Recognising a helical face and a strand on a peptidase S9 domain

A binder at this site must cover bulky nonpolar side chains, find partners for the polar groups among them, and accommodate a neighbouring strand. The target is the peptidase S9 prolyl oligopeptidase catalytic domain-containing protein of Chryseobacterium taiwanense. Every structure and binding outcome described here is computed, not measured.

Target sequence: MTQNKWFTTGIAGAGFVDLPRQAMSYHKFSYLNYVPDYARIESQQNRMIKSLFENYQGYLDNSPIYHLKKLSKPILLWAGKDDDNIHIDQSRSFFIGMKRLGKKGILLEYANEKHNLRSQENQLDLNVKAWQWMDFYLKSNKPSEWIRPMLE

Starting minibinder: SREFEEFRLDPNDDLETVRRKLRRVIARLRSPTARSLARLYLKFLESEYKEGRLSEDELVEILKEFIRQLIAIGFSGFFFIFGFRKKR

Folding the sequences together gives this model.
Amino acid sequence: MTQNKWFTTGIAGAGFVDLPRQAMSYHKFSYLNYVPDYARIESQQNRMIKSLFENYQGYLDNSPIYHLKKLSKPILLWAGKDDDNIHIDQSRSFFIGMKRLGKKGILLEYANEKHNLRSQENQLDLNVKAWQWMDFYLKSNKPSEWIRPMLE
Amino acid sequence: SREFEEFRLDPNDDLETVRRKLRRVIARLRSPTARSLARLYLKFLESEYKEGRLSEDELVEILKEFIRQLIAIGFSGFFFIFGFRKKR
Repeated sequence: MTQNKWFTTGIAGAGFVDLPRQAMSYHKFSYLNYVPDYARIESQQNRMIKSLFENYQGYLDNSPIYHLKKLSKPILLWAGKDDDNIHIDQSRSFFIGMKRLGKKGILLEYANEKHNLRSQENQLDLNVKAWQWMDFYLKSNKPSEWIRPMLE
Repeated sequence: SREFEEFRLDPNDDLETVRRKLRRVIARLRSPTARSLARLYLKFLESEYKEGRLSEDELVEILKEFIRQLIAIGFSGFFFIFGFRKKR
């Protein structure tokens, strides 16, 4: 990711931030089949050709959580609390790390949601909050009430 | 990958070409939530352009960067939105 003058803020959610943890976790793929996630990480979705045990440093290099010190811009995070594809702990650990390092950010946790927001109310809430976030950081308008506590 | 080869950016792409490529990249995102947020950001940028707060050249540059970003992270379900801030 190129650091440049264009990067002002970001919105992210439901993602891998810690590849070692995700590689050693179970992914509920279907009704009774639990599939270890290392196969997805190695070959299908993340294309880490080598296993964690063969390329430990590569997994660290490609895990955003271990680069948090370099984060200089505010990030709005979101996640479904019941996500059984990418566990909420991925987002929570990233957020905790952000706060430990004094970084600006908010984590929106959506109850009764999995990897994708299904509820019309939650979809609308995320869109409204994303617009308000952009309105504040990109247009310099007054922060919404849910943003103000982060700034104080 | 091969599925994003058709969205390769050309330095001479005009605004309409970049818009078309971006809409197609957004449509290929696997997460409905990611598609919704990407469309929202596009709507935000187009509004700033329509109101005269972004020039055409600035919009083209931002949209190109957005395409690159979406291609780079579209498989993970995790994405960043880059914005433009006026220099003070």

The binder's second helix runs from the target's Asn116 and Trp78, past Trp131 and Met134, to Lys139, while its C-terminal strand lies along target residues Trp6 to Gly13. Each mutant is made from the reference, the best design so far, and compared with it. Mutations always refer to the binder.

Phe84Tyr, in the strand, leaves predicted affinity about the same. The ring gives up the target's Trp6 for Leu138, and the residue gains a hydrogen bond to Thr8 involving the backbone. The exchange appears even, and the reference stands.

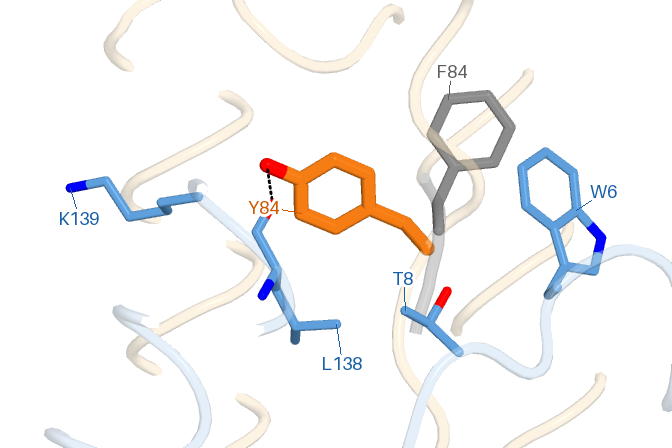
Phe84Tyr beside target Trp6, Thr8 and Leu138, with the old side chain gray, the new one orange and target residues blue. The close-ups each come from a single predicted structure, whose polar contacts are dashed; the text counts only contacts that most of the models share.

With Thr33Lys, early in the second helix, computed binding goes down sharply. Lysine still touches the target's Trp78 and Leu117 but loses threonine's hydrogen bond to the Leu117 backbone. The binder's Ser31 and Ser36 lose their hydrogen bonds too, suggesting that the short hydroxyl side chain seats this end of the helix.

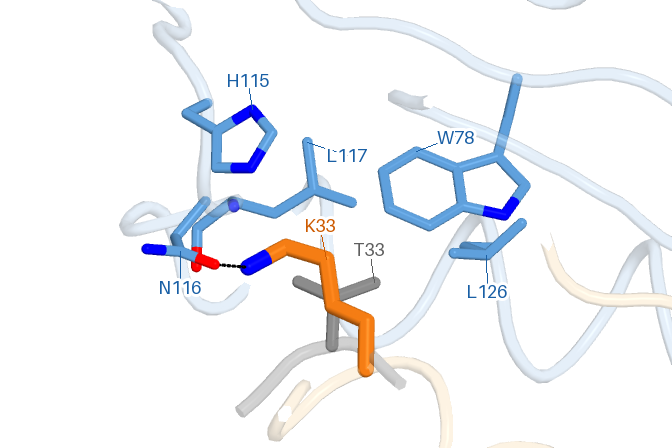
Thr33Lys with target Trp78, Asn116 and Leu117.

Predicted affinity is far lower for the mutant combining Leu37Glu, Phe79Tyr and Arg85Ile. In the helix, Glu37 keeps the target's Leu126 but loses Trp78. Tyr79 settles against target Gly13 and Ala14, and Ile85 moves from Thr8 to Trp6 and Phe7. A carboxylate in a nonpolar patch is a plausible cost, though the mutations are not separated.

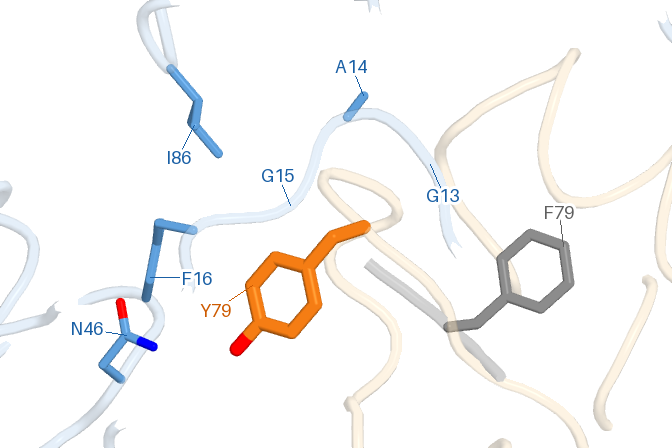
Phe79Tyr near target Gly13 and Ala14, with the old binder laid onto the new pose.

Phe82His makes no appreciable difference to computed binding. Histidine keeps the target's Phe7 and trades Met1 for Trp6, so this strand position seems to tolerate a more polar ring. The mutation is not retained.

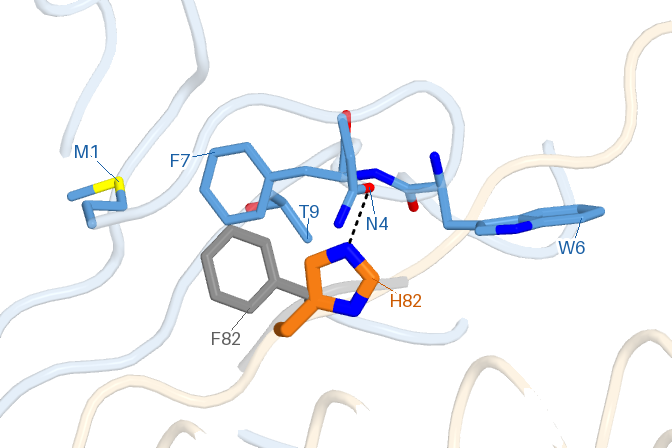
Phe82His with target Met1, Trp6 and Phe7.

Thr33Met, Leu37Trp and Phe84Trp together send computed binding far down. The complex cannot be modelled reliably, so no new contacts can be read. Larger residues at 33 and 37 may crowd the target's Trp78, against which both originals rest.

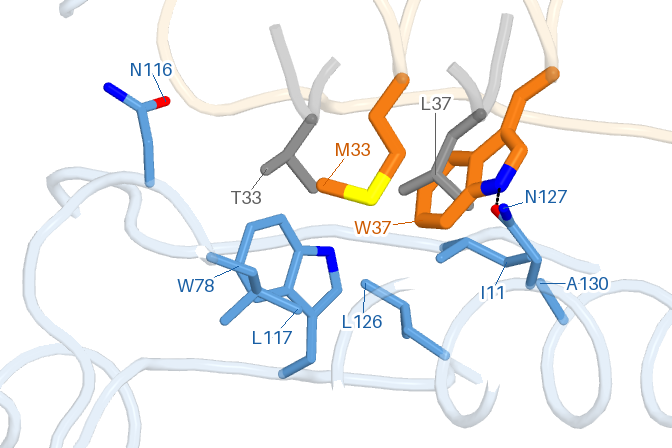
Leu37Trp and Thr33Met near target Trp78, Leu117 and Leu126.

For Thr33Trp, Leu37Phe and Phe78Gln, predicted affinity is lower. Trp33 retains the target's Trp78 but loses Leu117 and the hydrogen bond, while Phe37 leaves Trp78 and Leu126 for Ile11 and Ala130. Gln78 keeps only Gly15 of the target patch that phenylalanine covered. The binder's Ser31 and Ser36 again lose their bonds, and any of these losses could contribute.

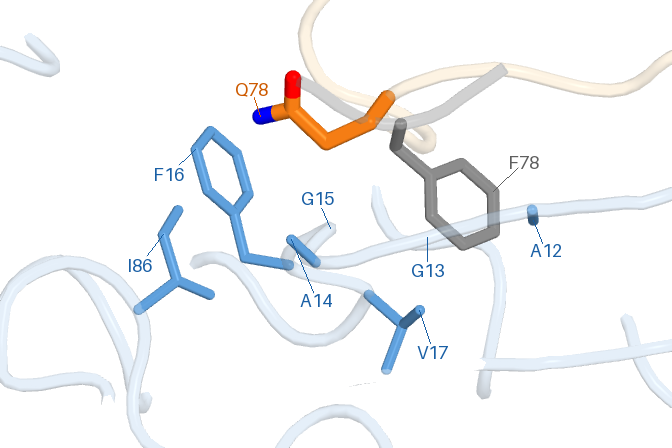
Phe78Gln beside target Ala12, Gly13, Gly15 and Val17.

Computed binding goes down with Leu37Ile, Leu40Arg and Arg53Lys, and the binder shifts on the target. Arg40 forms a salt bridge with the target's Asp135, but approaches the like-charged Lys139 and gives up leucine's contacts with Asn127 and Met134. Ile37 trades target Trp78 and Leu126 for Ala130, and Lys53 has no stable partner. The new ion pair apparently cannot repay the disturbed packing.

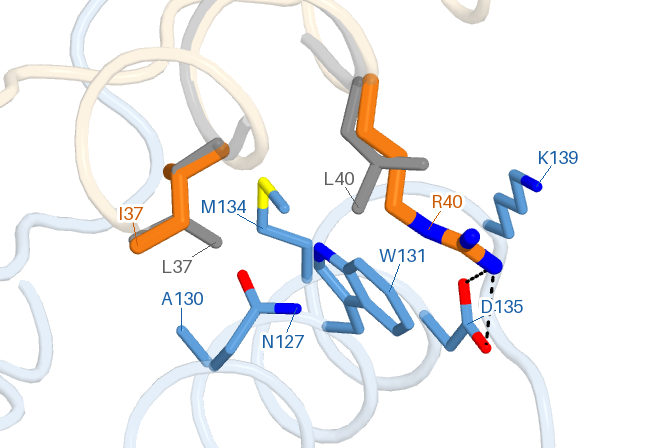
Leu40Arg and Leu37Ile near target Ala130, Trp131, Asp135 and Lys139, with the old binder laid onto the new pose.

The combination of Thr33Trp, Tyr41Ile and Arg85Tyr gives much lower predicted affinity, with no dependable model of the complex. It removes the threonine hydroxyl and replaces the residues that touched the target's Met134 and Thr8, leaving the individual costs unknown.

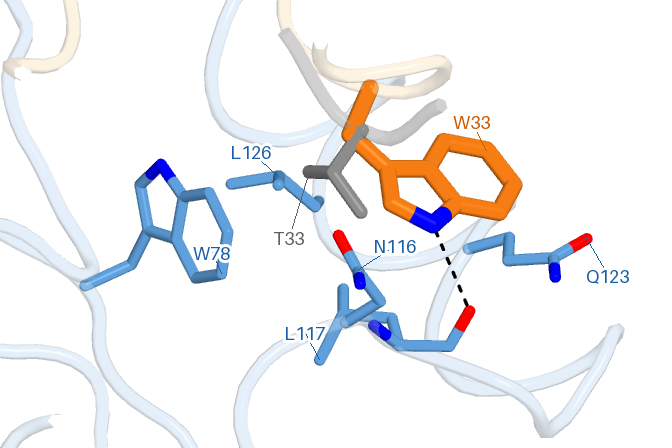
Thr33Trp with target Trp78, Asn116 and Leu117.

With Gly83Leu, computed binding goes up, and this mutant becomes the reference. Glycine made a hydrogen bond to the target's Thr8, whereas leucine only grazes Phe7 and Thr9, so these contacts do not explain the gain. Leucine generally suits a strand better than flexible glycine does, which may help.

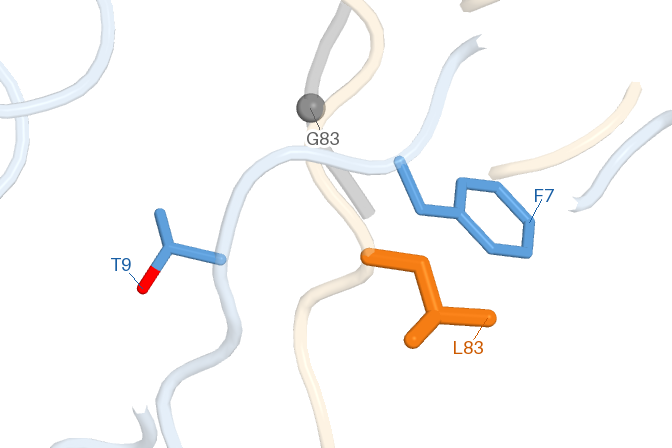
Gly83Leu near target Phe7 and Thr9, with the old binder laid onto the new pose.

Predicted affinity is lower after Thr33Ile. Isoleucine is branched like threonine, keeps the target's Trp78 and Leu117, and adds Gln123 and Leu126. It has no hydroxyl for the Leu117 backbone, however, and that bond seems worth more than the extra packing.

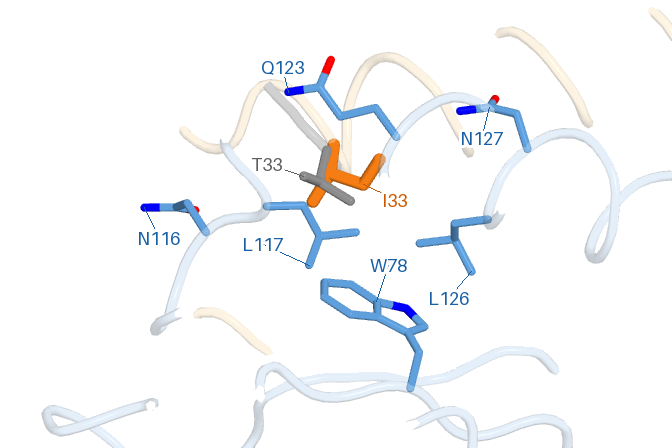
Thr33Ile among target Trp78, Leu117, Gln123 and Leu126.

Ser31Phe, Phe78Ser and Phe84Leu together give higher predicted affinity, and all are carried into a new reference. In the loop before the helix, Phe31 exchanges serine's hydrogen bond to the target's Asn116 for packing on His115. The binder's Thr33 now bonds to Asn116, and its Gly77 to target His115. Ser78 replaces a ring that by now only brushed the target, and Leu84 rests more firmly on target Trp6 and Phe7. The reorganised hydrogen bonds may matter, but no single mutation can be credited.

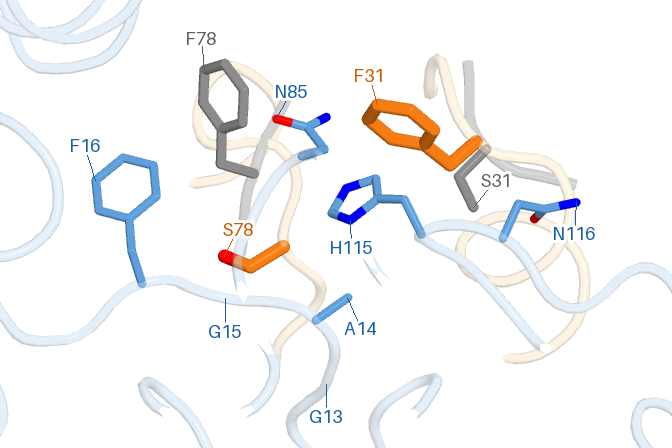
Phe78Ser and Ser31Phe near target Gly15, His115 and Asn116.

Computed binding goes down steeply for Phe44Tyr. Phenylalanine at this helical position lies among the target's Trp131, Met134, Asp135, Leu138 and Lys139. Tyrosine loses Trp131 and Asp135, and the binder's Tyr41, Lys43 and Glu48 lose packing as well. The site probably has no room for the added hydroxyl.

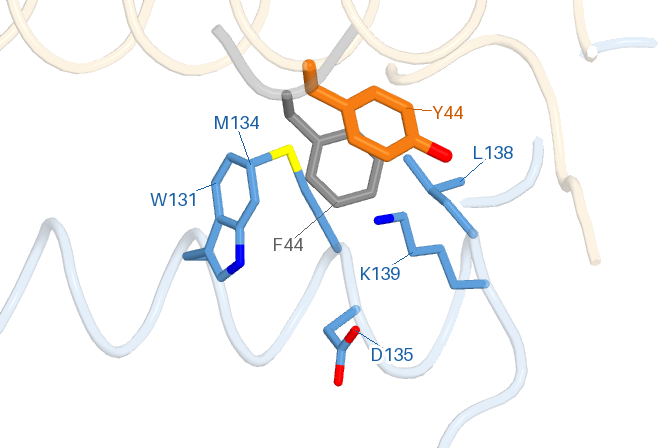
Phe44Tyr among target Trp131, Met134, Asp135, Leu138 and Lys139.

Leu40Trp makes predicted affinity much lower. The indole keeps the target's Trp131 and Met134 but loses Asn127 and Ala130. The binder shifts, and its Thr33 no longer bonds to target Asn116, as though bulk in mid-helix levers the end out of place.

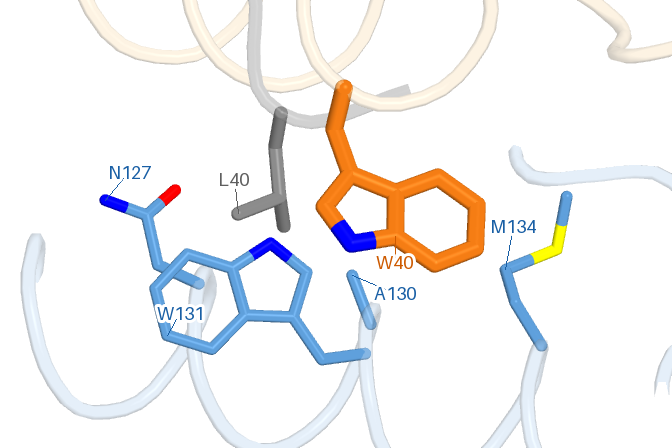
Leu40Trp with target Asn127, Ala130, Trp131 and Met134.

Computed binding goes up with Ser36Gly, Leu40Val and Glu48Met, which all enter the reference. Gly36 gives up a hydrogen bond to the target's Asn127, and Val40 keeps Asn127 and Trp131 while releasing Ala130 and Met134. Met48 loses glutamate's salt bridge but lies against target Leu138 and Lys139. That lysine finds other binder partners, a hydrogen bond from Ser47 and a salt bridge from Glu51, and Arg53 now packs against it without the earlier close approach of like charges. Either the smaller side chains or the new surroundings of the lysine could account for the gain.

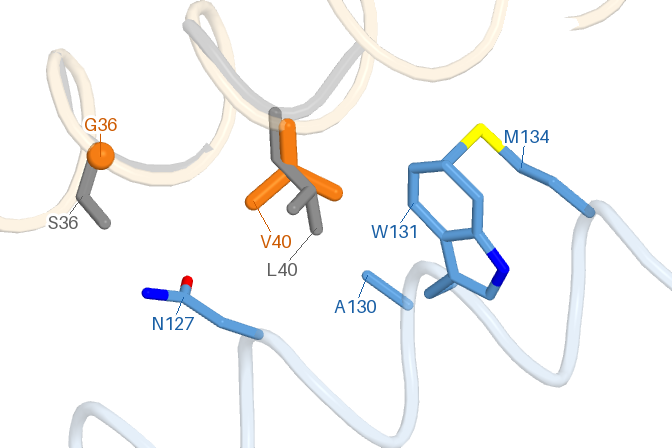
Leu40Val and Ser36Gly near target Asn127, Ala130 and Trp131.

Under Val40Phe, predicted affinity is lower. Both residues touch the target's Asn127 and Trp131, so the contacts offer no explanation, although the result fits a limit on size here.

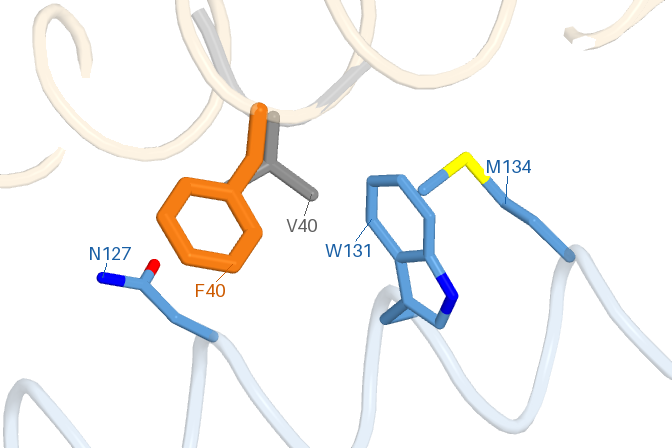
Val40Phe beside target Asn127 and Trp131.

With Val40Met, Glu65Tyr and Ser76Leu, computed binding goes down. Met40 reaches the target's Ala130 and Met134 but leaves Asn127. Tyr65, in the third helix, loses target Phe7 and merely skims Asn4, while Leu76, in a loop, hardly reaches Gln45. The binder's Arg85 also loses a hydrogen bond to target Thr8. The larger side chains seem to add little, but their effects cannot be separated.

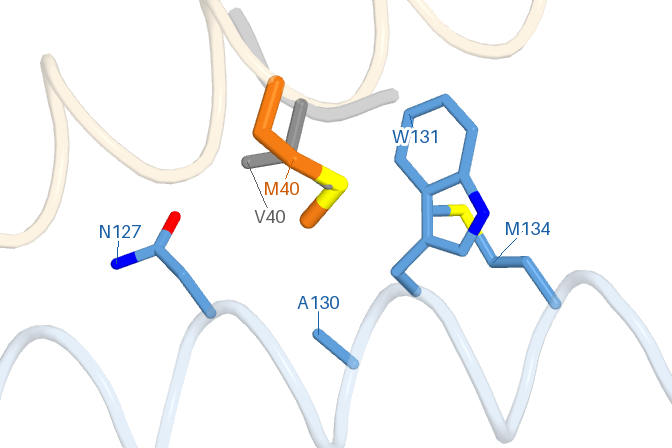
Val40Met with target Asn127, Ala130, Trp131 and Met134.

The best design overall carries Ser31Phe, Ser36Gly, Leu40Val, Glu48Met, Phe78Ser, Gly83Leu and Phe84Leu. Its predicted affinity is far higher than that of the starting binder, and its interface is modelled with confidence.

Final minibinder: SREFEEFRLDPNDDLETVRRKLRRVIARLRFPTARGLARVYLKFLESMYKEGRLSEDELVEILKEFIRQLIAIGFSGSFFIFLLRKKR

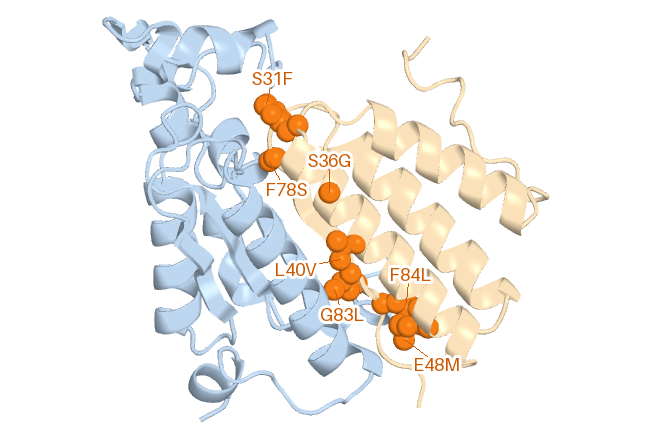
The whole final complex, with the target pale blue, the binder pale orange and side chains that differ from the start as orange spheres.

The predictions favor a closely fitted helix held at its start by binder Thr33, whose hydroxyl can bond to the target's Leu117 backbone and Asn116. Along that helix they favor leucine at 37 against target Trp78 and Leu126, a compact aliphatic residue at 40 against Trp131, and phenylalanine at 44. The evidence at 37 comes only from combined mutants. Target Lys139 is well accommodated by nonpolar packing from binder position 48 with polar partners at 47 and 51.

The favored strand pairs its backbone with the target's through binder residues 79, 81, 83 and 85. Leucine suits 83, where in the final model it packs against target Thr9, Ile11, Met134 and Leu138, while 82 and 84 tolerate some variation. The changes to avoid, by these predictions, are loss of the hydroxyl at 33, an aromatic ring at 40, an added hydroxyl at 44 and, less certainly, a charge at 37 or 40.